# Reading a Binder Interface, One Mutation at a Time

The target was hydroxyacylglutathione hydrolase from Bacillaceae, possibly one domain of it. Enzymes of this family, also called glyoxalase II, split S-lactoylglutathione into lactate and glutathione. The binder was a minibinder of 92 residues.

Target sequence: MNRHKFPQLMFSLLCGVKPFGLIKKEEIKLDDHVKWFNDYYTINYIDGKTIAIGEPRYYQSNVNYLILGDKQALLLDTGPGIRNIKPVVESLTSLPITVMNSHFHYDHVGNHEKFSDIKLTENQIEKQIVKEDTLIPRKYSFVGQLEGFAPPKIKFKEILKEGTFIDLGNRQLEIIFTPGHSNDSISLYDKELNQLFVGDLIYHGPILAATLIPGVDIKKYLSSTKKLISKTNADTLLFGGHTLDVNHPSIQQHNLIDLKMFLERNERSRVLPKKQKINDKVDILY

Starting binder sequence: MTKREKKYKEAKEKIDKLVEATENKDPEAPKLLSEVLSFIRKSKDETFLFLVLGYVIVLLFNTDNNKISTNLGIIYIEITGILREIEKKEEQ

Predicted complex (target, then binder):
Amino acid sequence: MNRHKFPQLMFSLLCGVKPFGLIKKEEIKLDDHVKWFNDYYTINYIDGKTIAIGEPRYYQSNVNYLILGDKQALLLDTGPGIRNIKPVVESLTSLPITVMNSHFHYDHVGNHEKFSDIKLTENQIEKQIVKEDTLIPRKYSFVGQLEGFAPPKIKFKEILKEGTFIDLGNRQLEIIFTPGHSNDSISLYDKELNQLFVGDLIYHGPILAATLIPGVDIKKYLSSTKKLISKTNADTLLFGGHTLDVNHPSIQQHNLIDLKMFLERNERSRVLPKKQKINDKVDILY
Amino acid sequence: MTKREKKYKEAKEKIDKLVEATENKDPEAPKLLSEVLSFIRKSKDETFLFLVLGYVIVLLFNTDNNKISTNLGIIYIEITGILREIEKKEEQ
């Protein structure tokens, strides 16, 4: 019987602009290698240099990545802003922290204002209004109205080009522009550790690719997917912006190949979106 | 409760009734769909339309029922069409 789920959903819709409540901590099972930092964030040490900071109590189950070099840390994405990620990141490293976002959707930039060193990319600045190194993401880049979030003021220090290698000290990340889910989407690739951070292009769970959503472009999605396949191999670990499994947030290149095949079969625009299966880990709302 | 919040709650209740009726194969489901579409068409409040769209997207992620997906898809098309018309006006 689903009585508890039904009242909880109704209650969250009555609490203002937050249509969904948090999943109860007791419903989330962590393996031994994943720990709660507090009542909300999980810490998953992927290895000594990559830490997944999860939000499994949020219904989208966002994952933010703390990527450590010898001289610099990079935080990729800051979640929806339901809780403050800064104390979590500061507990995990004493290195200077640079923040970047995979894209401007509301659930990836919610704590950006808490950080002073934010770097953006050329495709993220495109068609934005920039005043004195500050921007407020436009509504169709941010889409926070889908859940009633207001856009942050983002004061950035630098705009990076596609193909730039971010040097963290004995660790380099290549910036790859990967539009399709949104026009401003990027991926970061560590070729030496064979780790690819892909934002919402693909992840363990249902990905959003429904046409008519602002910024979704199936042709660009296919082109970006092919680009990532060509840069990676069968052993590459892909880290997405969400996960149905907080204990194992990565997927592999074969999932990306299955997405490519799906997009190739569906090149014609689909108007009525439907959840469809790509493989055992990935669904798509197309 | 604000005016927008009241309208959102009303839209959500209409959509919930439609989904239940569709699941139960209730012959009133087409009428309920028409009522949802009529309610949405009366609004040019972009924030309201986005909130309803967000709810519809979540429901689409949580159903394997083809008839429910079709009815939600029709609502999705209506909302995105109105939002696109608003976007075109703002670009001019």

Everything that follows, structures and outcomes alike, was computed by a structural model and never measured, so each effect is a plausible prediction still awaiting a test.

Two binder helices did most of the work. On helix 3, Glu46 faced target Lys139 and Tyr140, Phe50 lay against target Tyr140, Gln145 and Leu146, and Phe61 sat among target Pro206, Ile207, Leu208 and Leu285. On helix 4, Tyr76 and Ile77 covered a target loop running from Ala210 to Ile213 and another around Val271 to Pro273. Charged binder residues lined the rim, where the target offered Lys139, Lys274 and Lys275.

Each trial changed the best design so far, which I will call the parent. Before reading on from each mutation, try a guess.

## Trial 1: p.Glu46Asp

The first mutation, on helix 3, kept the negative charge but shortened the side chain. It scored below the parent, which was retained. In the parent, Glu46 formed a salt bridge with target Lys139, packed against it, and hydrogen-bonded to target Tyr140. Asp46 kept both Lys139 contacts but lost the Tyr140 bond, perhaps because it is shorter. The pose also shifted, so the loss may not be purely local.

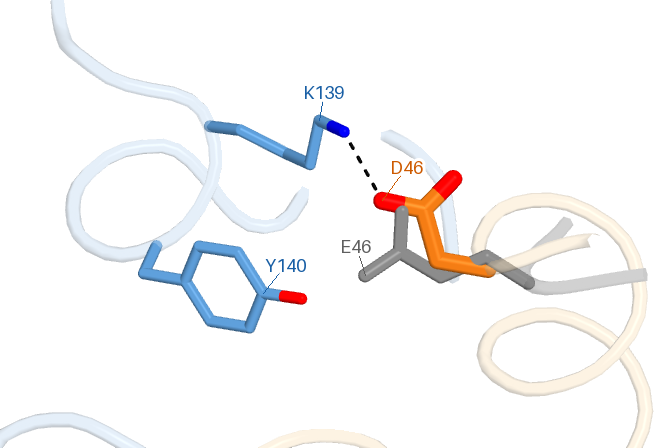
Close-up of p.Glu46Asp with target Lys139 and Tyr140; the old side chain is gray, the new one orange and the target's residues blue. The close-ups each come from a single predicted structure, whose polar contacts are dashed; the text follows the consensus of the predictions, so the two can differ.

## Trial 2: p.Leu60Tyr/p.Leu83Phe

Here two leucines became aromatic, one on each helix. The pair was predicted to impair binding severely, and the parent stayed. Leu60 had packed against target Pro273 and Leu285, while Leu83 only grazed target Tyr140. The model could not place either new side chain with confidence. Tyrosine is larger and more polar than leucine, which may have suited the greasy spot at position 60 poorly, but the two changes were never separated.

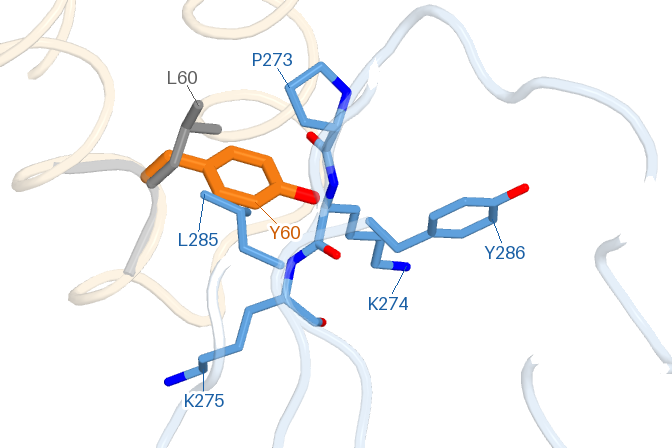
Close-up of p.Leu60Tyr, the variant laid onto the earlier design's pose, with target Pro273, Lys274, Lys275, Leu285 and Tyr286.

## Trial 3: p.Tyr76Asp

This mutation replaced a large aromatic residue on helix 4 with a small, charged one. It ranked far lower than the parent, which was kept. Tyr76 had packed against target Ala210, Leu212, Ile213 and Pro273, and its side chain had hydrogen-bonded to the backbone of Ile213. No reliable placement emerged for Asp76. The likely reason is that aspartate is too small and too polar to replace that broad nonpolar contact.

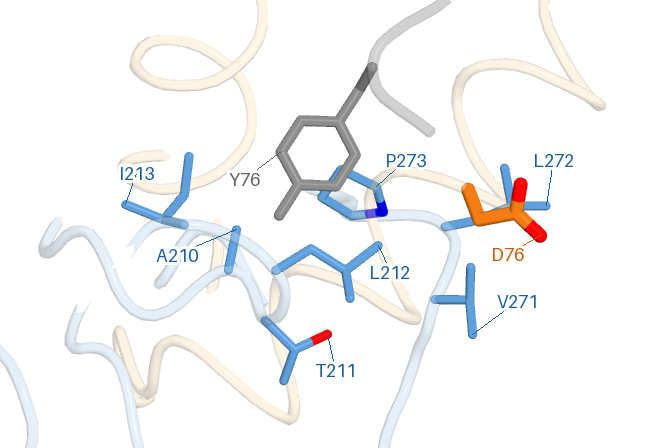
Close-up of p.Tyr76Asp, the variant laid onto the earlier design's pose, with target Ala210, Thr211, Leu212, Ile213, Val271, Leu272 and Pro273.

## Trial 4: p.Ile57Arg/p.Phe61Leu

Two helix 3 positions changed together, one gaining charge and the other losing its ring. The prediction was roughly level with the parent, and the parent was not replaced. Arg57 exchanged Ile57's contact with target Ile213 for one with Leu208. Leu61 kept target Pro206, Leu208 and Leu285 but let go of Ile207, and its backbone still hydrogen-bonded to Lys275. Elsewhere, Val58 and Asn62 gained contact with target Phe6, while Tyr76 lost its packing on Leu212 and its bond to the Ile213 backbone. These gains and losses may have roughly cancelled, though each mutation's share is unknown.

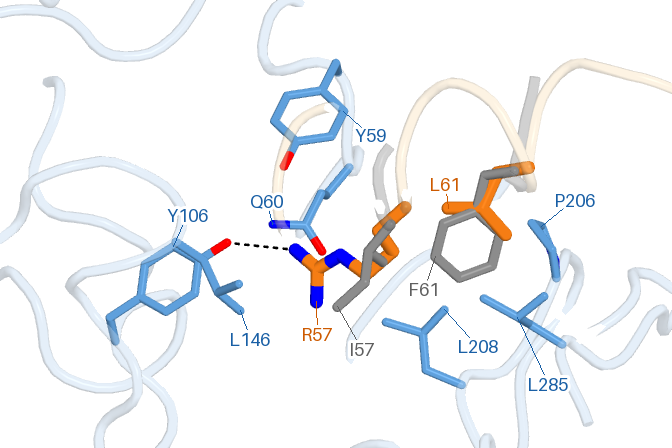
Close-up of p.Ile57Arg/p.Phe61Leu with target Tyr59, Gln60, Tyr106, Leu146, Pro206, Leu208 and Leu285.

## Trial 5: p.Val58Leu

This mutation made a helix 3 side chain slightly larger and left it nonpolar. It came out far behind in the prediction, and the parent carried on. Val58 had touched target Phe20 and Tyr59; Leu58 kept only Tyr59, and Tyr76 lost target Ala210. Since greasiness was preserved, the extra size is the likelier problem, as if this spot had little room to spare.

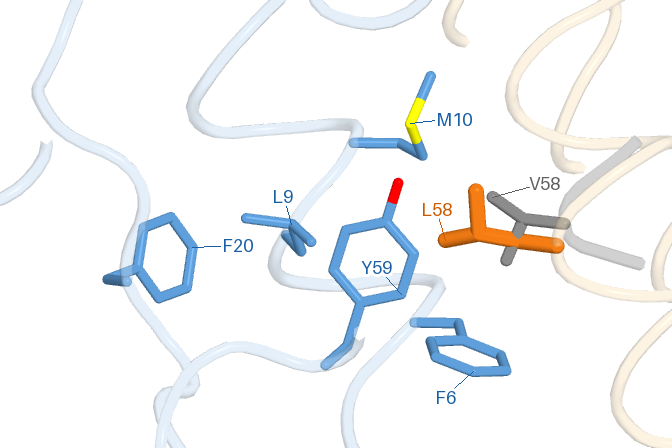
Close-up of p.Val58Leu with target Phe6, Leu9, Met10, Phe20 and Tyr59.

## Trial 6: p.Ile77Thr/p.Leu83Arg

Both mutations fell on helix 4, and both made a nonpolar position more polar. The pair underperformed the parent in silico by a wide margin and was dropped. Ile77 had packed against target Val271 and Leu272; Leu83 had made only marginal contact with Tyr140. Neither replacement settled into a trustworthy position. Threonine's smaller, more polar side chain may have been a poor match for Val271 and Leu272, but Arg83 could equally have contributed.

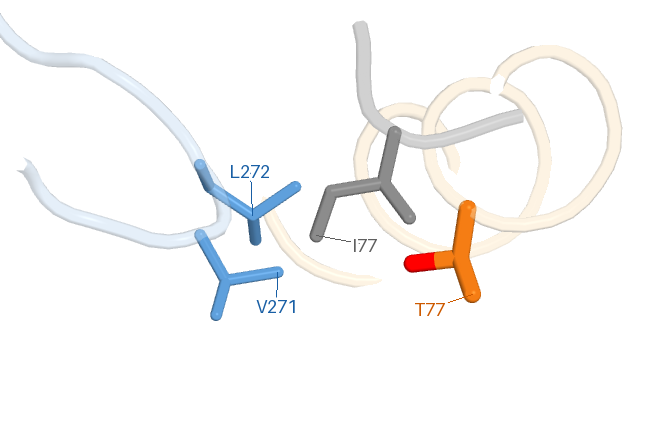
Close-up of p.Ile77Thr with target Val271 and Leu272.

## Trial 7: p.Ile77Asp

Position 77 returned, this time alone and with a negative charge. The variant scored far below the parent, which remained in place. Asp77 did find a partner, a salt bridge with target Arg270, but it gave up the packing on Val271 and Leu272. The pose shifted too, costing Tyr76 its bond to the Ile213 backbone and Thr80 its contact with Leu212. One new charge pair apparently did not repay the lost nonpolar contact.

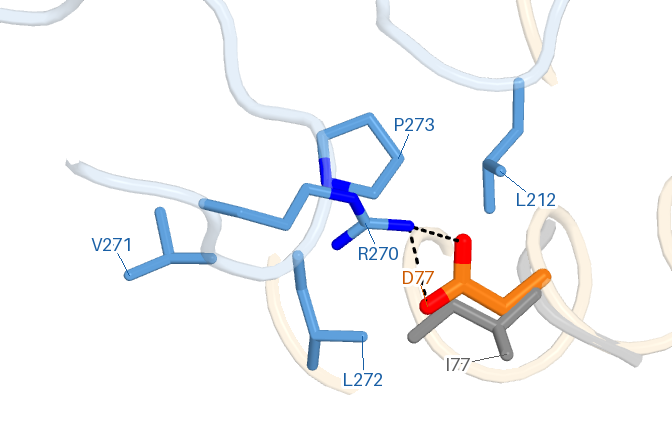
Close-up of p.Ile77Asp with target Leu212, Arg270, Val271, Leu272 and Pro273.

## Trial 8: p.Glu46Asp/p.Gly73Val

The shorter acid at position 46 came back, now joined by a bulkier residue on helix 4. Together they were predicted to impair binding greatly, and the parent survived again. Gly73 had sat close to target Leu272 and Pro273 with hardly any contact, and the model was unsure where either new side chain belonged. Because p.Glu46Asp alone had done less damage, Val73 probably added to the harm, perhaps through its bulk.

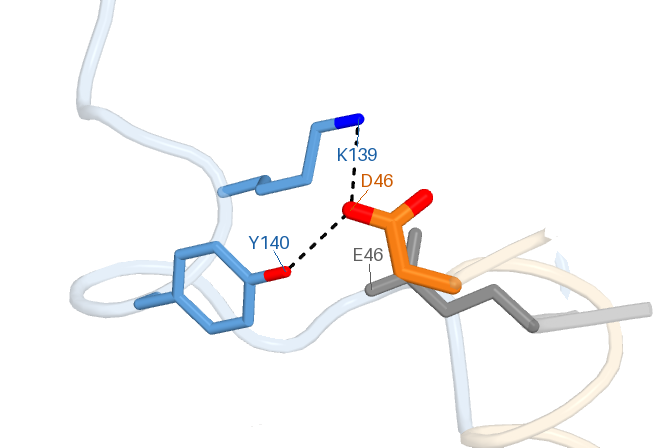
Close-up of p.Glu46Asp with target Lys139 and Tyr140.

## Trial 9: p.Gly54Leu

A helix 3 glycine became a leucine. The variant ranked far lower, leaving the parent unchanged. Gly54 had come near target Leu146 without making much of a contact, and Leu54 had no dependable placement. A plausible reading is that the site was too tight for a leucine side chain, however nonpolar its neighbour.

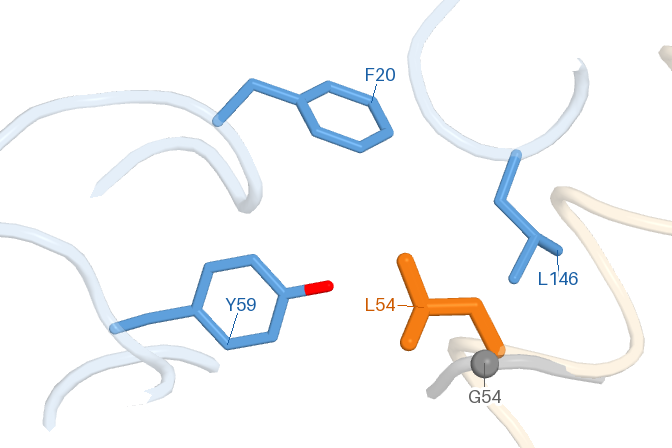
Close-up of p.Gly54Leu with target Phe20, Tyr59 and Leu146.

## Trial 10: p.Asn66Asp/p.Glu87Asp

Two helix 4 positions became aspartate: one gained a charge, the other kept its charge on a shorter chain. The pair outperformed the parent in silico and became the new parent. Asn66's hydrogen bond to target Lys274 became a salt bridge from Asp66. Asp87 kept Glu87's packing on target Tyr140 and added a hydrogen bond to it, plus a salt bridge with Lys139. Glu46 lost its Tyr140 hydrogen bond as the pose shifted. Opposite charges facing the two lysines offer a likely reason, but credit cannot be divided between the mutations.

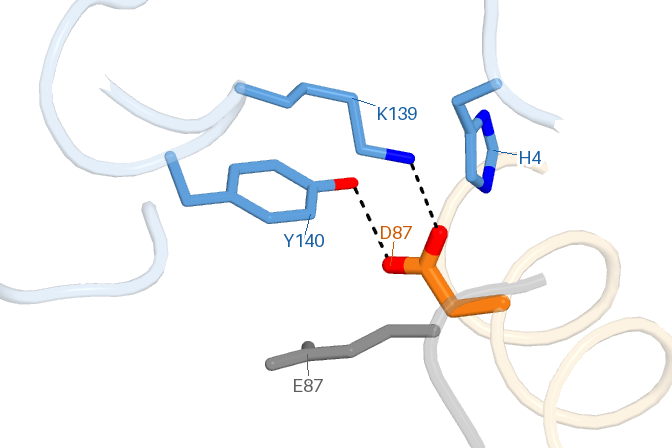
Close-up of p.Glu87Asp with target His4, Lys139 and Tyr140.

## Trial 11: p.Phe50Gly

On the new parent, a large aromatic residue of helix 3 was cut back to no side chain at all. The variant came out ahead in the prediction and became the parent in turn. That is surprising, because Phe50 had packed against target Lys139, Tyr140, Gln145 and Leu146, and Gly50 kept only slight contact with the last two. Asp87 also lost both its polar bonds, to Lys139 and Tyr140. In exchange, Leu51 gained a backbone-to-backbone hydrogen bond with Gln145, Tyr76 one to the Leu212 backbone, and Arg84 packed against Tyr140. Removing the bulk may have allowed this resettling, but the contacts do not fully explain the gain.

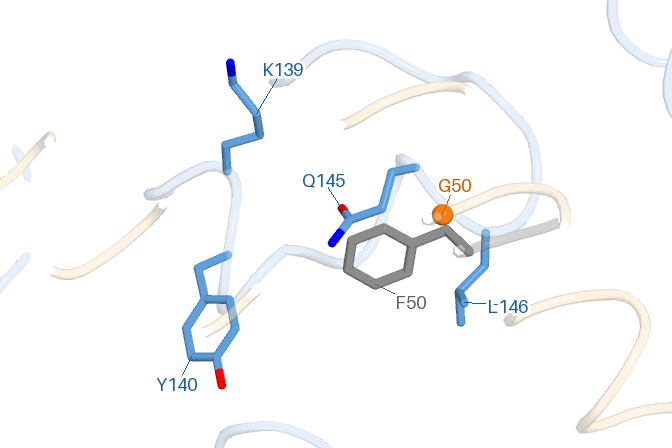
Close-up of p.Phe50Gly with target Lys139, Tyr140, Gln145 and Leu146.

## Trial 12: p.Leu53Ile/p.Arg84Ile

This pair reshaped a nonpolar side chain on helix 3 and removed a charge from helix 4. It scored far below the parent, which still carried Gly50, Asp66 and Asp87. Ile53 nearly lost touch with target Leu146, and Ile84 left Tyr140 for Leu212. Tyr76 and Ile77 both lost Leu212, although Asp87 and Glu90 gained salt bridges with Lys139. Perhaps Ile84 displaced better contacts at Leu212, but the pairing leaves the cause open.

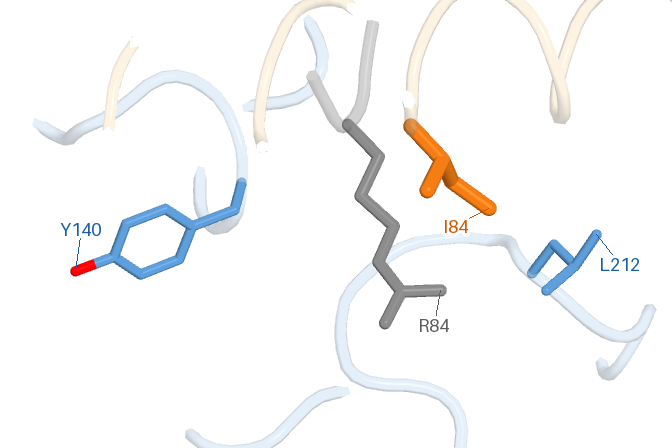
Close-up of p.Arg84Ile with target Tyr140 and Leu212.

## Trial 13: p.Arg84His

Position 84 was tested alone, with histidine. The prediction barely moved, and the parent was kept. Arg84 had packed on target Tyr140; His84 hydrogen-bonded to the same residue, and Glu90 gained a salt bridge with Lys139. Both side chains can engage a tyrosine, which may be why the swap was tolerated.

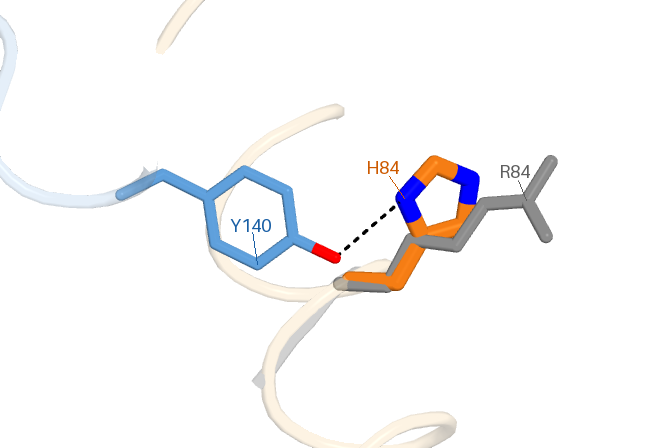
Close-up of p.Arg84His with target Tyr140.

## Trial 14: p.Leu60Arg/p.Arg84Gly

One mutation put a charge on helix 3; the other stripped a side chain from helix 4. The pair ranked far below the parent and was set aside. Leu60 had packed on target Leu285 and Arg84 on Tyr140, and neither replacement was placed with confidence. A charged arginine probably fits poorly beside Leu285, though the loss at position 84 may also have counted.

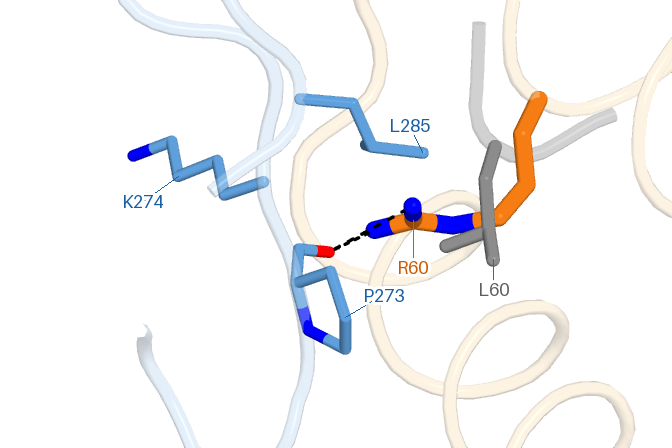
Close-up of p.Leu60Arg with target Pro273, Lys274 and Leu285.

## Trial 15: p.Lys12Phe/p.Asp66Tyr

The last pair brought in two aromatics, one on helix 1 and one on helix 4. It was predicted to impair binding strongly, so the parent stood. Phe12 packed on target Met10, where Lys12 had only skimmed Cys15. Tyr66 held no steady contact, and the salt bridge from Asp66 to Lys274 was gone. Losing that charge pair may explain part of the drop, but Phe12 cannot be cleared.

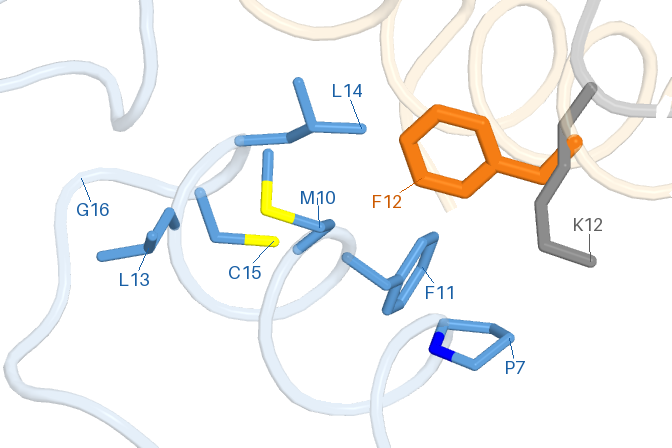
Close-up of p.Lys12Phe with target Pro7, Met10, Phe11, Leu13, Leu14, Cys15 and Gly16.

## The design that remained

The overall best was the design from trial 11, carrying p.Phe50Gly/p.Asn66Asp/p.Glu87Asp. It ranked far above the starting design in the prediction, and its modelled interface was confident.

Final binder sequence: MTKREKKYKEAKEKIDKLVEATENKDPEAPKLLSEVLSFIRKSKDETFLGLVLGYVIVLLFNTDNDKISTNLGIIYIEITGILREIDKKEEQ

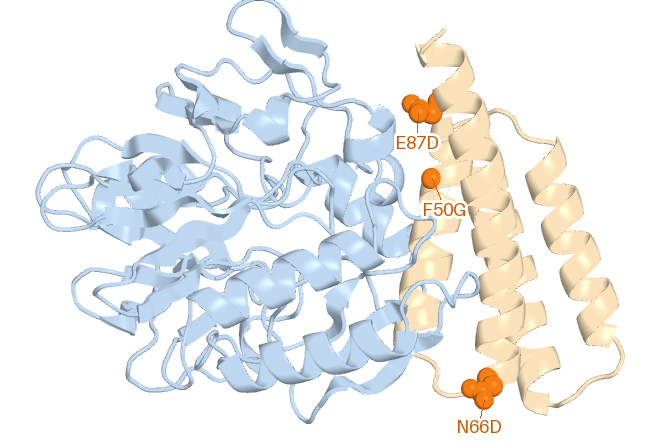
The whole final complex, with the target pale blue, the binder pale orange, and the side chains that differ from the start as orange spheres.

## What this target wants from a binder

The predictions favor a nonpolar core with acids at its rim. On helix 4, Tyr76 should stay large and aromatic over target Ala210, Leu212, Ile213 and Pro273, and Ile77 should stay nonpolar against Val271 and Leu272; aspartate alone was very costly at either position. Leucine looks preferable at position 60, beside target Leu285, though both replacements there were tested in pairs. Phe61 seems less strict, since leucine was tolerated alongside Arg57.

Near the target's lysines, negative charge is favored. Glutamate beat aspartate at position 46, facing Lys139, while aspartate at 66, facing Lys274, and at 87, beside Tyr140, arrived together in a better design. Position 84 appears to want a side chain that can engage Tyr140, and arginine and histidine served about equally.

Bulk is the main thing to avoid where helix 3 runs close to the target. Leucine was heavily penalized at positions 54 and 58, and glycine was preferred to phenylalanine at 50. Valine at 73, on helix 4, is also suspect, though it was tried only alongside another mutation. More contact, in these predictions, was not always better.